User: What surface of peptide deformylase does this minibinder cover?

Target: MAIRTILTAPDPRLKKKSRPVGSVDAEVRRLMDDMLETMYEAPGIGLAAPQLGELKRVIVLDIDREDVKTGPLFMANPEIVEASDEDATYEEGCLSVPEHYSDVVRPAKVTVRYLDRDGETKELVCEGLLATCVQHEIDHLDGILFIDHISSLKRNMILRKLLKARKEAERDEAEGKPAKPKTKPKETAAV

Starting binder: MTAEGDYAAQRALRRIRELRLGPEEPLMVLVELAAEGEEVDVRALRRAFGVYLPDEDLSVYSDEDALRQLDIIAEYLKQAATGRFRF

Folding the sequences together gives this model.
């Protein structure tokens, strides 16, 4: 397993359509495991392969809430085979759109058909946060970001801010400025 | 048992939720310090992990790795508290 770099908008790979996998072979399982570790390290509750620059139809998610506990879910070639007429609104964020959140309206319930990590066909009825999360990840496979669901004015403002932040980060790196600090140990000097 | 690597933060989060740990519990105090950008006593952190993850061999964690797990725990708890998840 390995931590991989998560791409951020406006990276053009995030707008590309991913291709189905032929089978869940050792390479796909390795990608799935890397994606899960990367998601947990970030941390986030979902991740799609194109966010790592891998244009394959693979997603992972893990939701642990009082009302739903999925454990790690691995999905190859996920497809929404049923969607409710009822909608739900959730405030969405994304590892590829850092520091920005917006309300997105989606079907409240979906049924997803997919290949699991063992290559077996599964169907899962998704509601609540799980329904929103899986639809968010499937959107990534079609080159769709959650900000594509909001007004073009808000989307363009967010994209402008992301581009500015990227240029500032690139300048800071070139000047040798330190990254954001991590939690530091308390010094407990020997007595 | 699993080949999915070391997910101590995920196991600790599960314990925090199962036990409904209050803010005065040692692990939760350390989570608060990490969330506020304060320095954390790594020995206190290792003791707290030992209480809530008694079946784990925590000696394999470097101090940096232990603090990284604490940062992950703090961020997930923030996402849950605010409802602002990273999808």
């Amino acid at each position: 397993m390995a931590i991989r770099t998560i791409l951020t908008a406006p990276d053009p790979r995030l707008k590309k359509k991913s291709r189905p996998v032929g089978s869940v072979d050792a390479e796909v399982r390795r990608l799935m495991d890397d994606m899960l570790e990367t998601m947990y390290e970030a941390p986030g509750i979902g991740l799609a392969a194109p966010q790592l620059g891998e244009l394959k139809r693979v997603i992972v998610l893990d939701i642990d809430r009082e009302d739903v506990k999925t454990g790690p879910l691995f999905m190859a070639n996920p497809e929404i085979v049923e969607a409710s007429d009822e909608d739900a609104t959730y405030e969405e964020g994304c590892l590829s759109v850092p520091e920005h959140y917006s309300d997105v309206v989606r079907p409240a319930k979906v049924t997803v058909r997919y290949l699991d990590r063992d290559g077996e066909t599964k169907e899962l009825v998704c509601e609540g946060l799980l329904a929103t999360c899986v639809q968010h990840e499937i959107d990534h496979l079609d080159g769709i970001l959650f900000i594509d669901h909001i007004s073009s004015l808000k989307r363009n403002m967010i994209l402008r801010k992301l581009l500015k932040a990227r240029k500032e980060a690139e300048r800071d790196e070139a000047e040798g400025k330190p990254a954001k600090p991590k939690t530091k140990p308390k010094e407990t000097a020997a007595v | 048992m699993t080949a999915e690597g070391d997910y101590a933060a995920q196991r600790a989060l599960r314990r925090i939720r199962e036990l409904r740990l209050g803010p005065e519990e040692p692990l939760m105090v350390l989570v608060e310090l990490a969330a506020e950008g304060e320095e954390v006593d790594v020995r206190a952190l290792r003791r707290a992990f030992g209480v809530y993850l008694p079946d784990e061999d925590l000696s394999v964690y470097s101090d940096e790795d232990a603090l990284r797990q604490l940062d992950i725990i703090a961020e997930y708890l923030k996402q849950a508290a605010t409802g602002r998840f990273r999808f």

Model: The binder's helices cover the target around Tyr40 to Gly44, its tail reaches a pocket by target Ile45 and His136, and a loop pairs with the target's C-terminal stretch. All structures and outcomes here are a model's predictions, plausible but untested by experiment.

User: Where does the mutant with arginine in place of Ala3 land relative to the starting design?

Model: On par, by prediction. Neither side chain holds a target contact from this spot in helix 1. The starting design remains the incumbent, the best so far, on which the next swap is made.

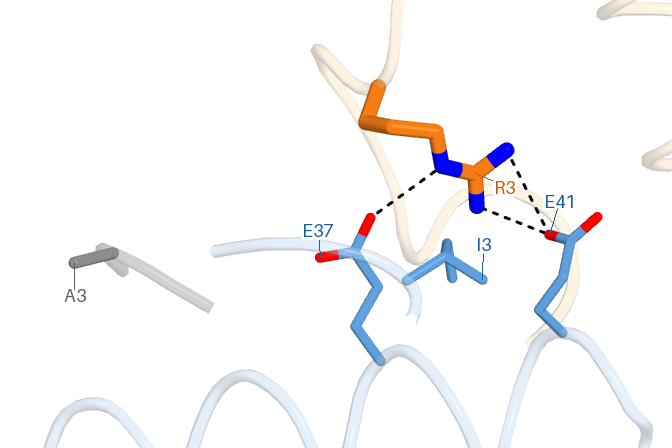
Arginine (orange) in place of binder Ala3 (gray, overlaid), with target Ile3, Glu37 and Glu41 (blue). Each close-up shows one of several predicted models, with close polar atoms joined by dashes; some don't hold up in repeat predictions, and the text doesn't count them.

User: What happens to binding with histidine in place of Arg17?

Model: It probably stays level, so the swap is dropped. Helix 1 trades a salt bridge to target Asp64 for contact with target Glu66, suggesting that bridge is dispensable.

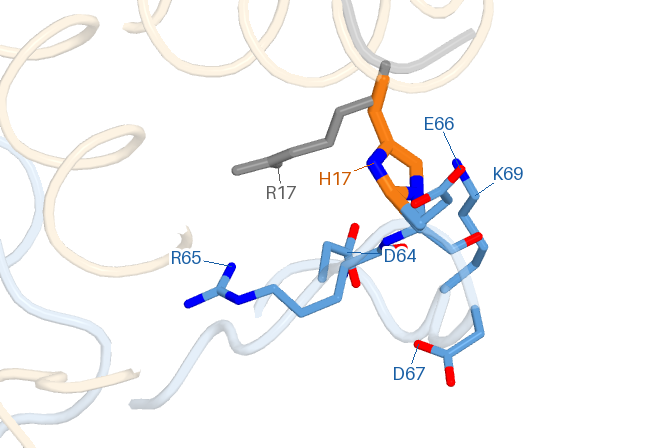
Histidine in place of binder Arg17, with target Asp64 through Asp67 and Lys69.

User: Does valine in place of Ala80 make binding tighter than the incumbent's?

Model: No, predicted binding is essentially unchanged, and alanine stays. From helix 4, alanine only grazes target Arg65, and valine finds no lasting partner.

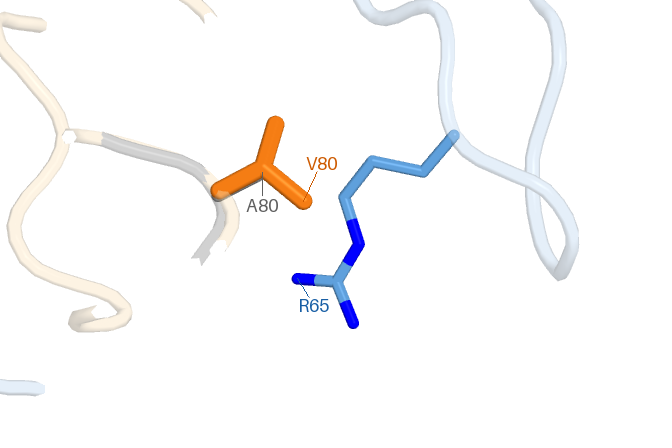
Valine in place of binder Ala80, with target Arg65.

User: Does arginine in place of Phe87 leave affinity intact?

Model: No, predicted affinity drops sharply. The binder's terminal phenylalanine nestles among target Glu92, Leu129, Thr132, Cys133 and His136. The mutant cannot be placed reliably, so its contacts are unknown, but this partly nonpolar pocket may tolerate a long, charged side chain poorly.

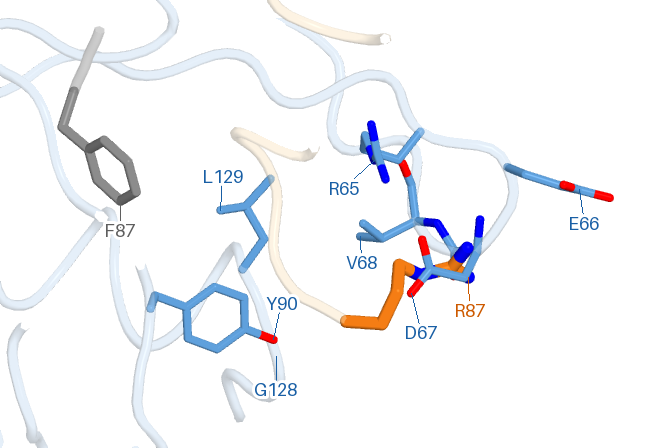
Arginine in place of binder Phe87, overlaid on the earlier pose, with target residues including Arg65, Tyr90 and Leu129.

User: With glutamate in place of Ala80, does the mutant bind more tightly than the incumbent?

Model: Yes, it is predicted to, and it becomes the incumbent. Glutamate rests against target Arg65, which alanine hardly reaches, and their opposite charges plausibly help. Binder Arg20 also gains a salt bridge to target Asp67, while binder Arg17 loses its bridge to target Asp64.

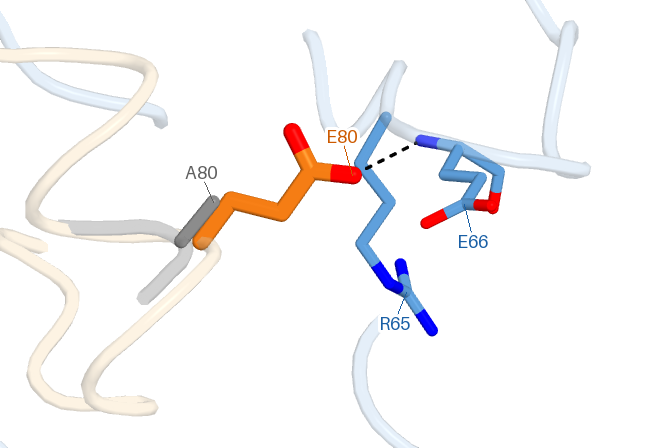
Glutamate in place of binder Ala80, with target Arg65 and Glu66.

User: Tighter or looser with glutamine in place of Glu80?

Model: Looser, as modelled, so glutamate stays. Side-chain packing against target Arg65 gives way to hydrogen bonds with that residue and the target's Asp64 backbone, and binder Tyr7 loses contact with target Leu36 and Tyr40. Glutamine is similar in size but neutral, which suggests that charge matters here.

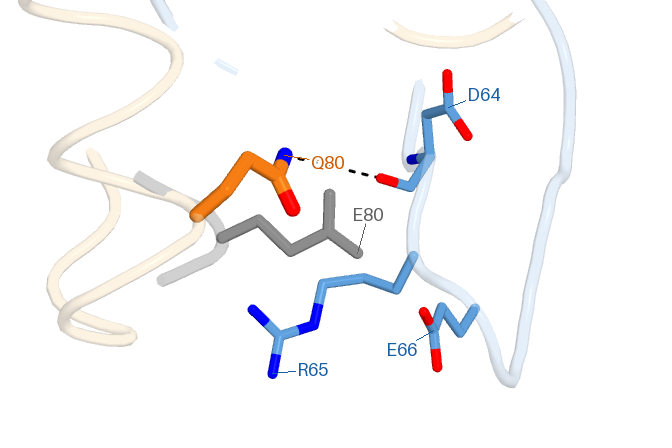
Glutamine in place of binder Glu80, with target Asp64, Arg65 and Glu66.

User: Where does tyrosine in place of Asp6 land relative to the incumbent?

Model: Above it in the predictions, and the swap is carried forward. Aspartate has no stable partner, whereas tyrosine reaches from helix 1 to target Ile3, Tyr40 and Glu41. Its broad ring probably adds useful buried surface, although binder Ile72 loses contact with target Glu41 and Pro43.

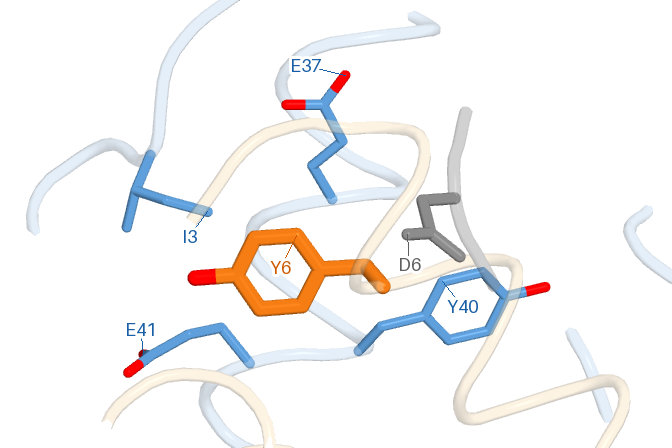
Tyrosine in place of binder Asp6 (overlaid), with target Ile3, Glu37, Tyr40 and Glu41.

User: What happens to binding with lysine in place of Gln10?

Model: It probably deteriorates. This helix 1 position keeps its contact with target Tyr40 and adds a salt bridge to target Asp62, but binder Tyr6 comes away from target Ile3 and Glu41. The bridge may not repay that lost packing.

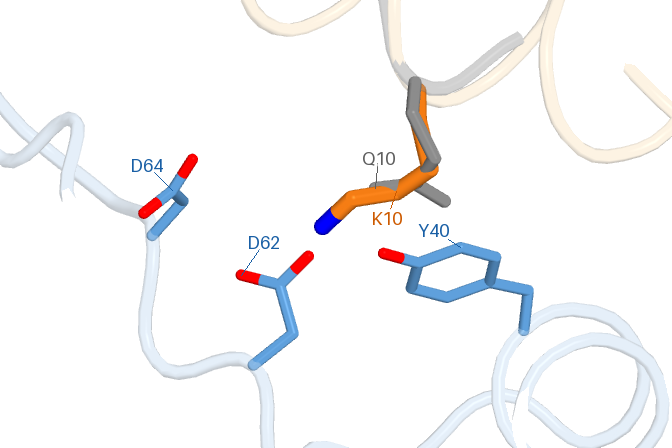
Lysine in place of binder Gln10, with target Tyr40, Asp62 and Asp64.

User: Does leucine in place of Asp41 give tighter binding than the incumbent's?

Model: No, computed binding is far weaker. The loop aspartate merely brushes target Thr188 and Ala190, and leucine holds no contact. Yet the binder shifts position, and its Tyr6 leaves target Ile3 and Glu41. Aspartate may help shape the loop just before helix 3, though the direct contacts cannot establish that.

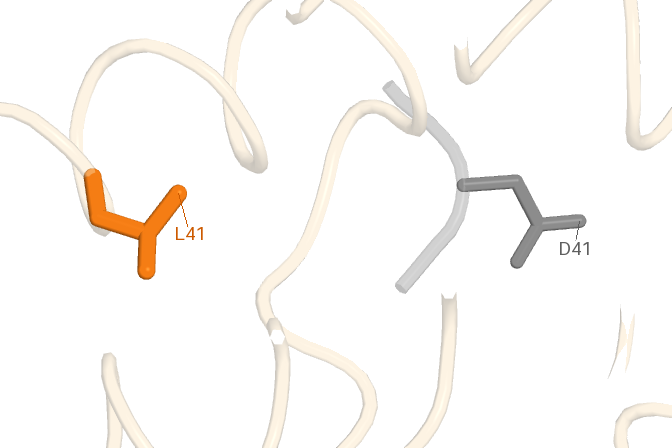
Leucine in place of binder Asp41 (overlaid), with no target residue near enough to draw.

User: Does isoleucine in place of Leu67 leave affinity intact?

Model: Yes, expected affinity is intact, and the incumbent stands. A light touch from helix 4 on target Pro185 becomes contact with target Thr183, apparently an even trade between similar nonpolar side chains.

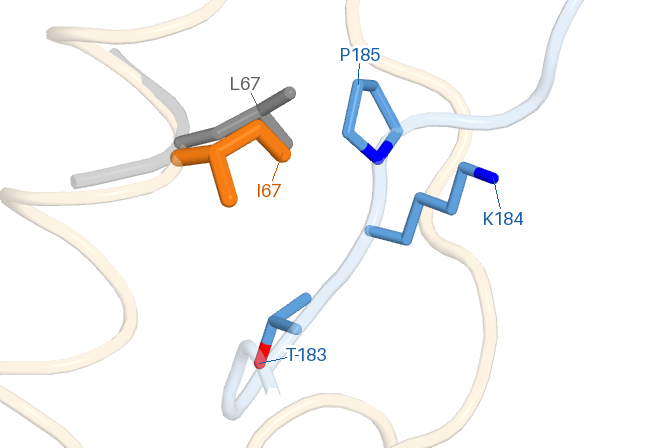
Isoleucine in place of binder Leu67, with target Thr183, Lys184 and Pro185.

User: With tryptophan in place of Gln10, does the mutant bind more tightly?

Model: No, much less tightly, by prediction. Tryptophan keeps contact with target Tyr40 and reaches target Asp62, but binder Arg86 loses packing against target Pro43, and binder Arg68 comes near the like-charged target Lys182. Taken with lysine, this suggests that larger residues here disturb how the binder sits.

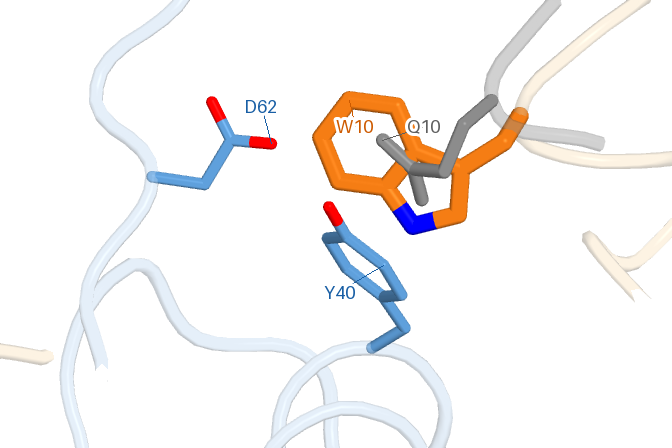
Tryptophan in place of binder Gln10, with target Tyr40 and Asp62.

User: Tighter or looser with methionine in place of Gln69?

Model: Tighter, as computed, making this the new incumbent. Neither residue engages the target from this helix 4 site, though binder Val40 gains contact with target Thr183. The contacts leave the improvement largely unexplained; better packing within the binder is one possibility.

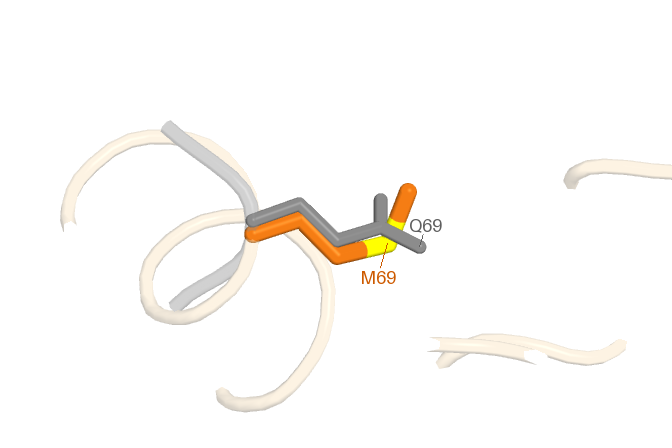
Methionine in place of binder Gln69, with no target residue near enough to draw.

User: Where does leucine in place of Phe87 land relative to the incumbent?

Model: On par, as modelled, so phenylalanine stays. Leucine gives up target Leu129 and Thr132 but still meets target Ile45, Glu92, Cys133 and His136. Its backbone keeps the hydrogen bond to target Gly93 and adds one to His136. Given the arginine result, nonpolar character seems to matter more than a ring.

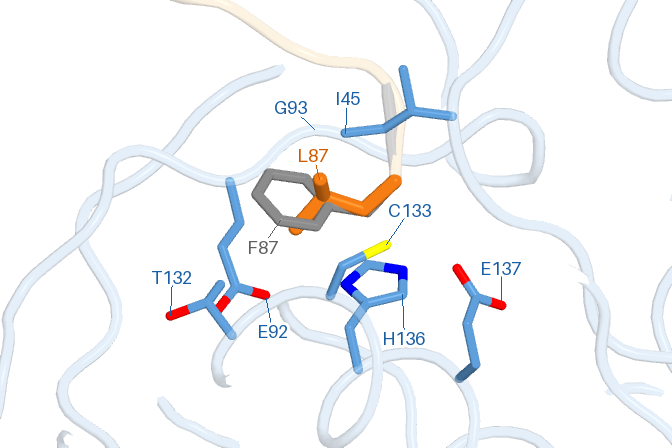
Leucine in place of binder Phe87, with target residues including Ile45, Gly93, Cys133 and His136.

User: What happens to binding with lysine in place of Arg20?

Model: It probably stays level, and arginine is retained. Both form salt bridges from this binder loop to target Glu66 and Asp67, so positive charge appears sufficient without arginine's extra packing.

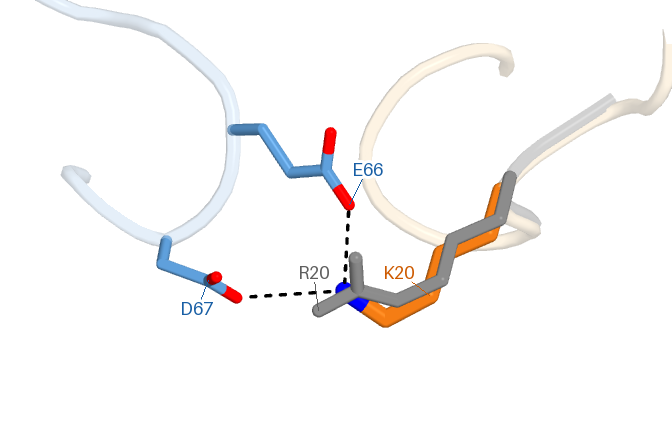
Lysine in place of binder Arg20, with target Glu66 and Asp67.

User: Does glutamate in place of Arg43 make binding tighter?

Model: No, predicted binding is essentially unchanged, and the swap is set aside. Helix 3 loses its contact with target Ala190, which seems to contribute little.

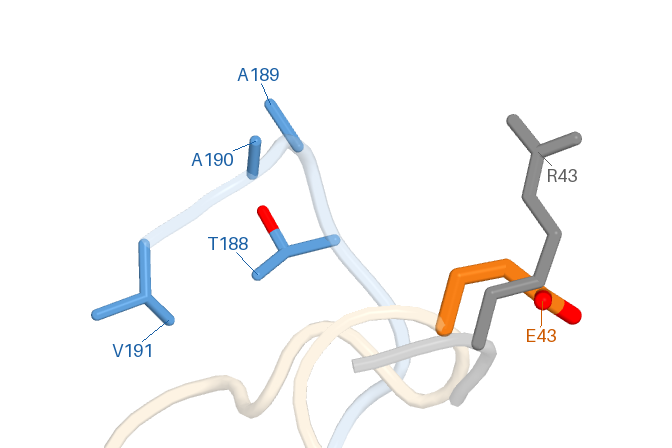
Glutamate in place of binder Arg43, with target Thr188 through Val191.

User: Does tyrosine in place of Phe85 leave affinity intact?

Model: Yes, computed affinity holds, and the incumbent is unchanged. Either ring in the binder's tail lies against target Ile45 and Leu129, with the same backbone hydrogen bond to target Gly93. The added hydroxyl finds no new partner.

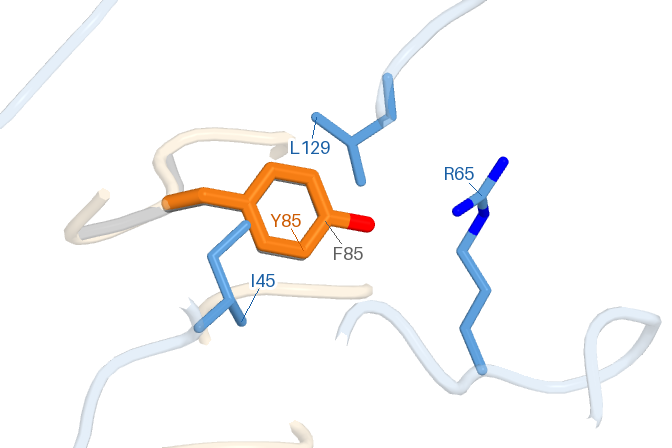
Tyrosine in place of binder Phe85, with target Ile45, Arg65 and Leu129.

User: Which design comes out best overall?

Model: The one with tyrosine in place of Asp6, methionine in place of Gln69 and glutamate in place of Ala80. It is predicted to be far better than the start, with a confidently modelled interface.

Final binder: MTAEGYYAAQRALRRIRELRLGPEEPLMVLVELAAEGEEVDVRALRRAFGVYLPDEDLSVYSDEDALRMLDIIAEYLKQEATGRFRF

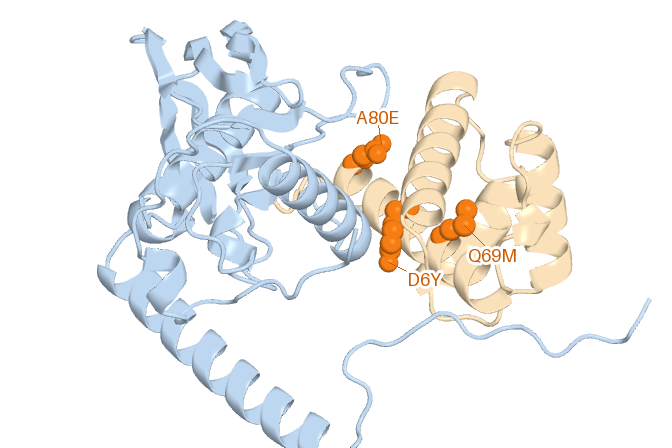
The whole final complex, with the target pale blue, the binder pale orange, and binder Tyr6, Met69 and Glu80 as orange spheres.

User: What does this target want from a binder?

Model: The predictions favor a tail that pairs its backbone with target Ile45 and Gly93, carrying an aromatic ring at binder position 85 and a nonpolar residue at 87. On helix 1, they favor tyrosine at 6 against target Ile3 and Glu41, and glutamine at 10 beside target Tyr40. The target's Arg65 to Asp67 loop suits complementary charges: glutamate at binder position 80, and arginine or lysine at 20. Binder Val40 pairs its backbone with the target's C-terminal stretch, though no swap tests it.

They also favor binder Asp41 and Met69, perhaps for indirect reasons. They disfavor arginine at binder position 87, lysine or tryptophan at 10, leucine at 41, and glutamine in place of Glu80.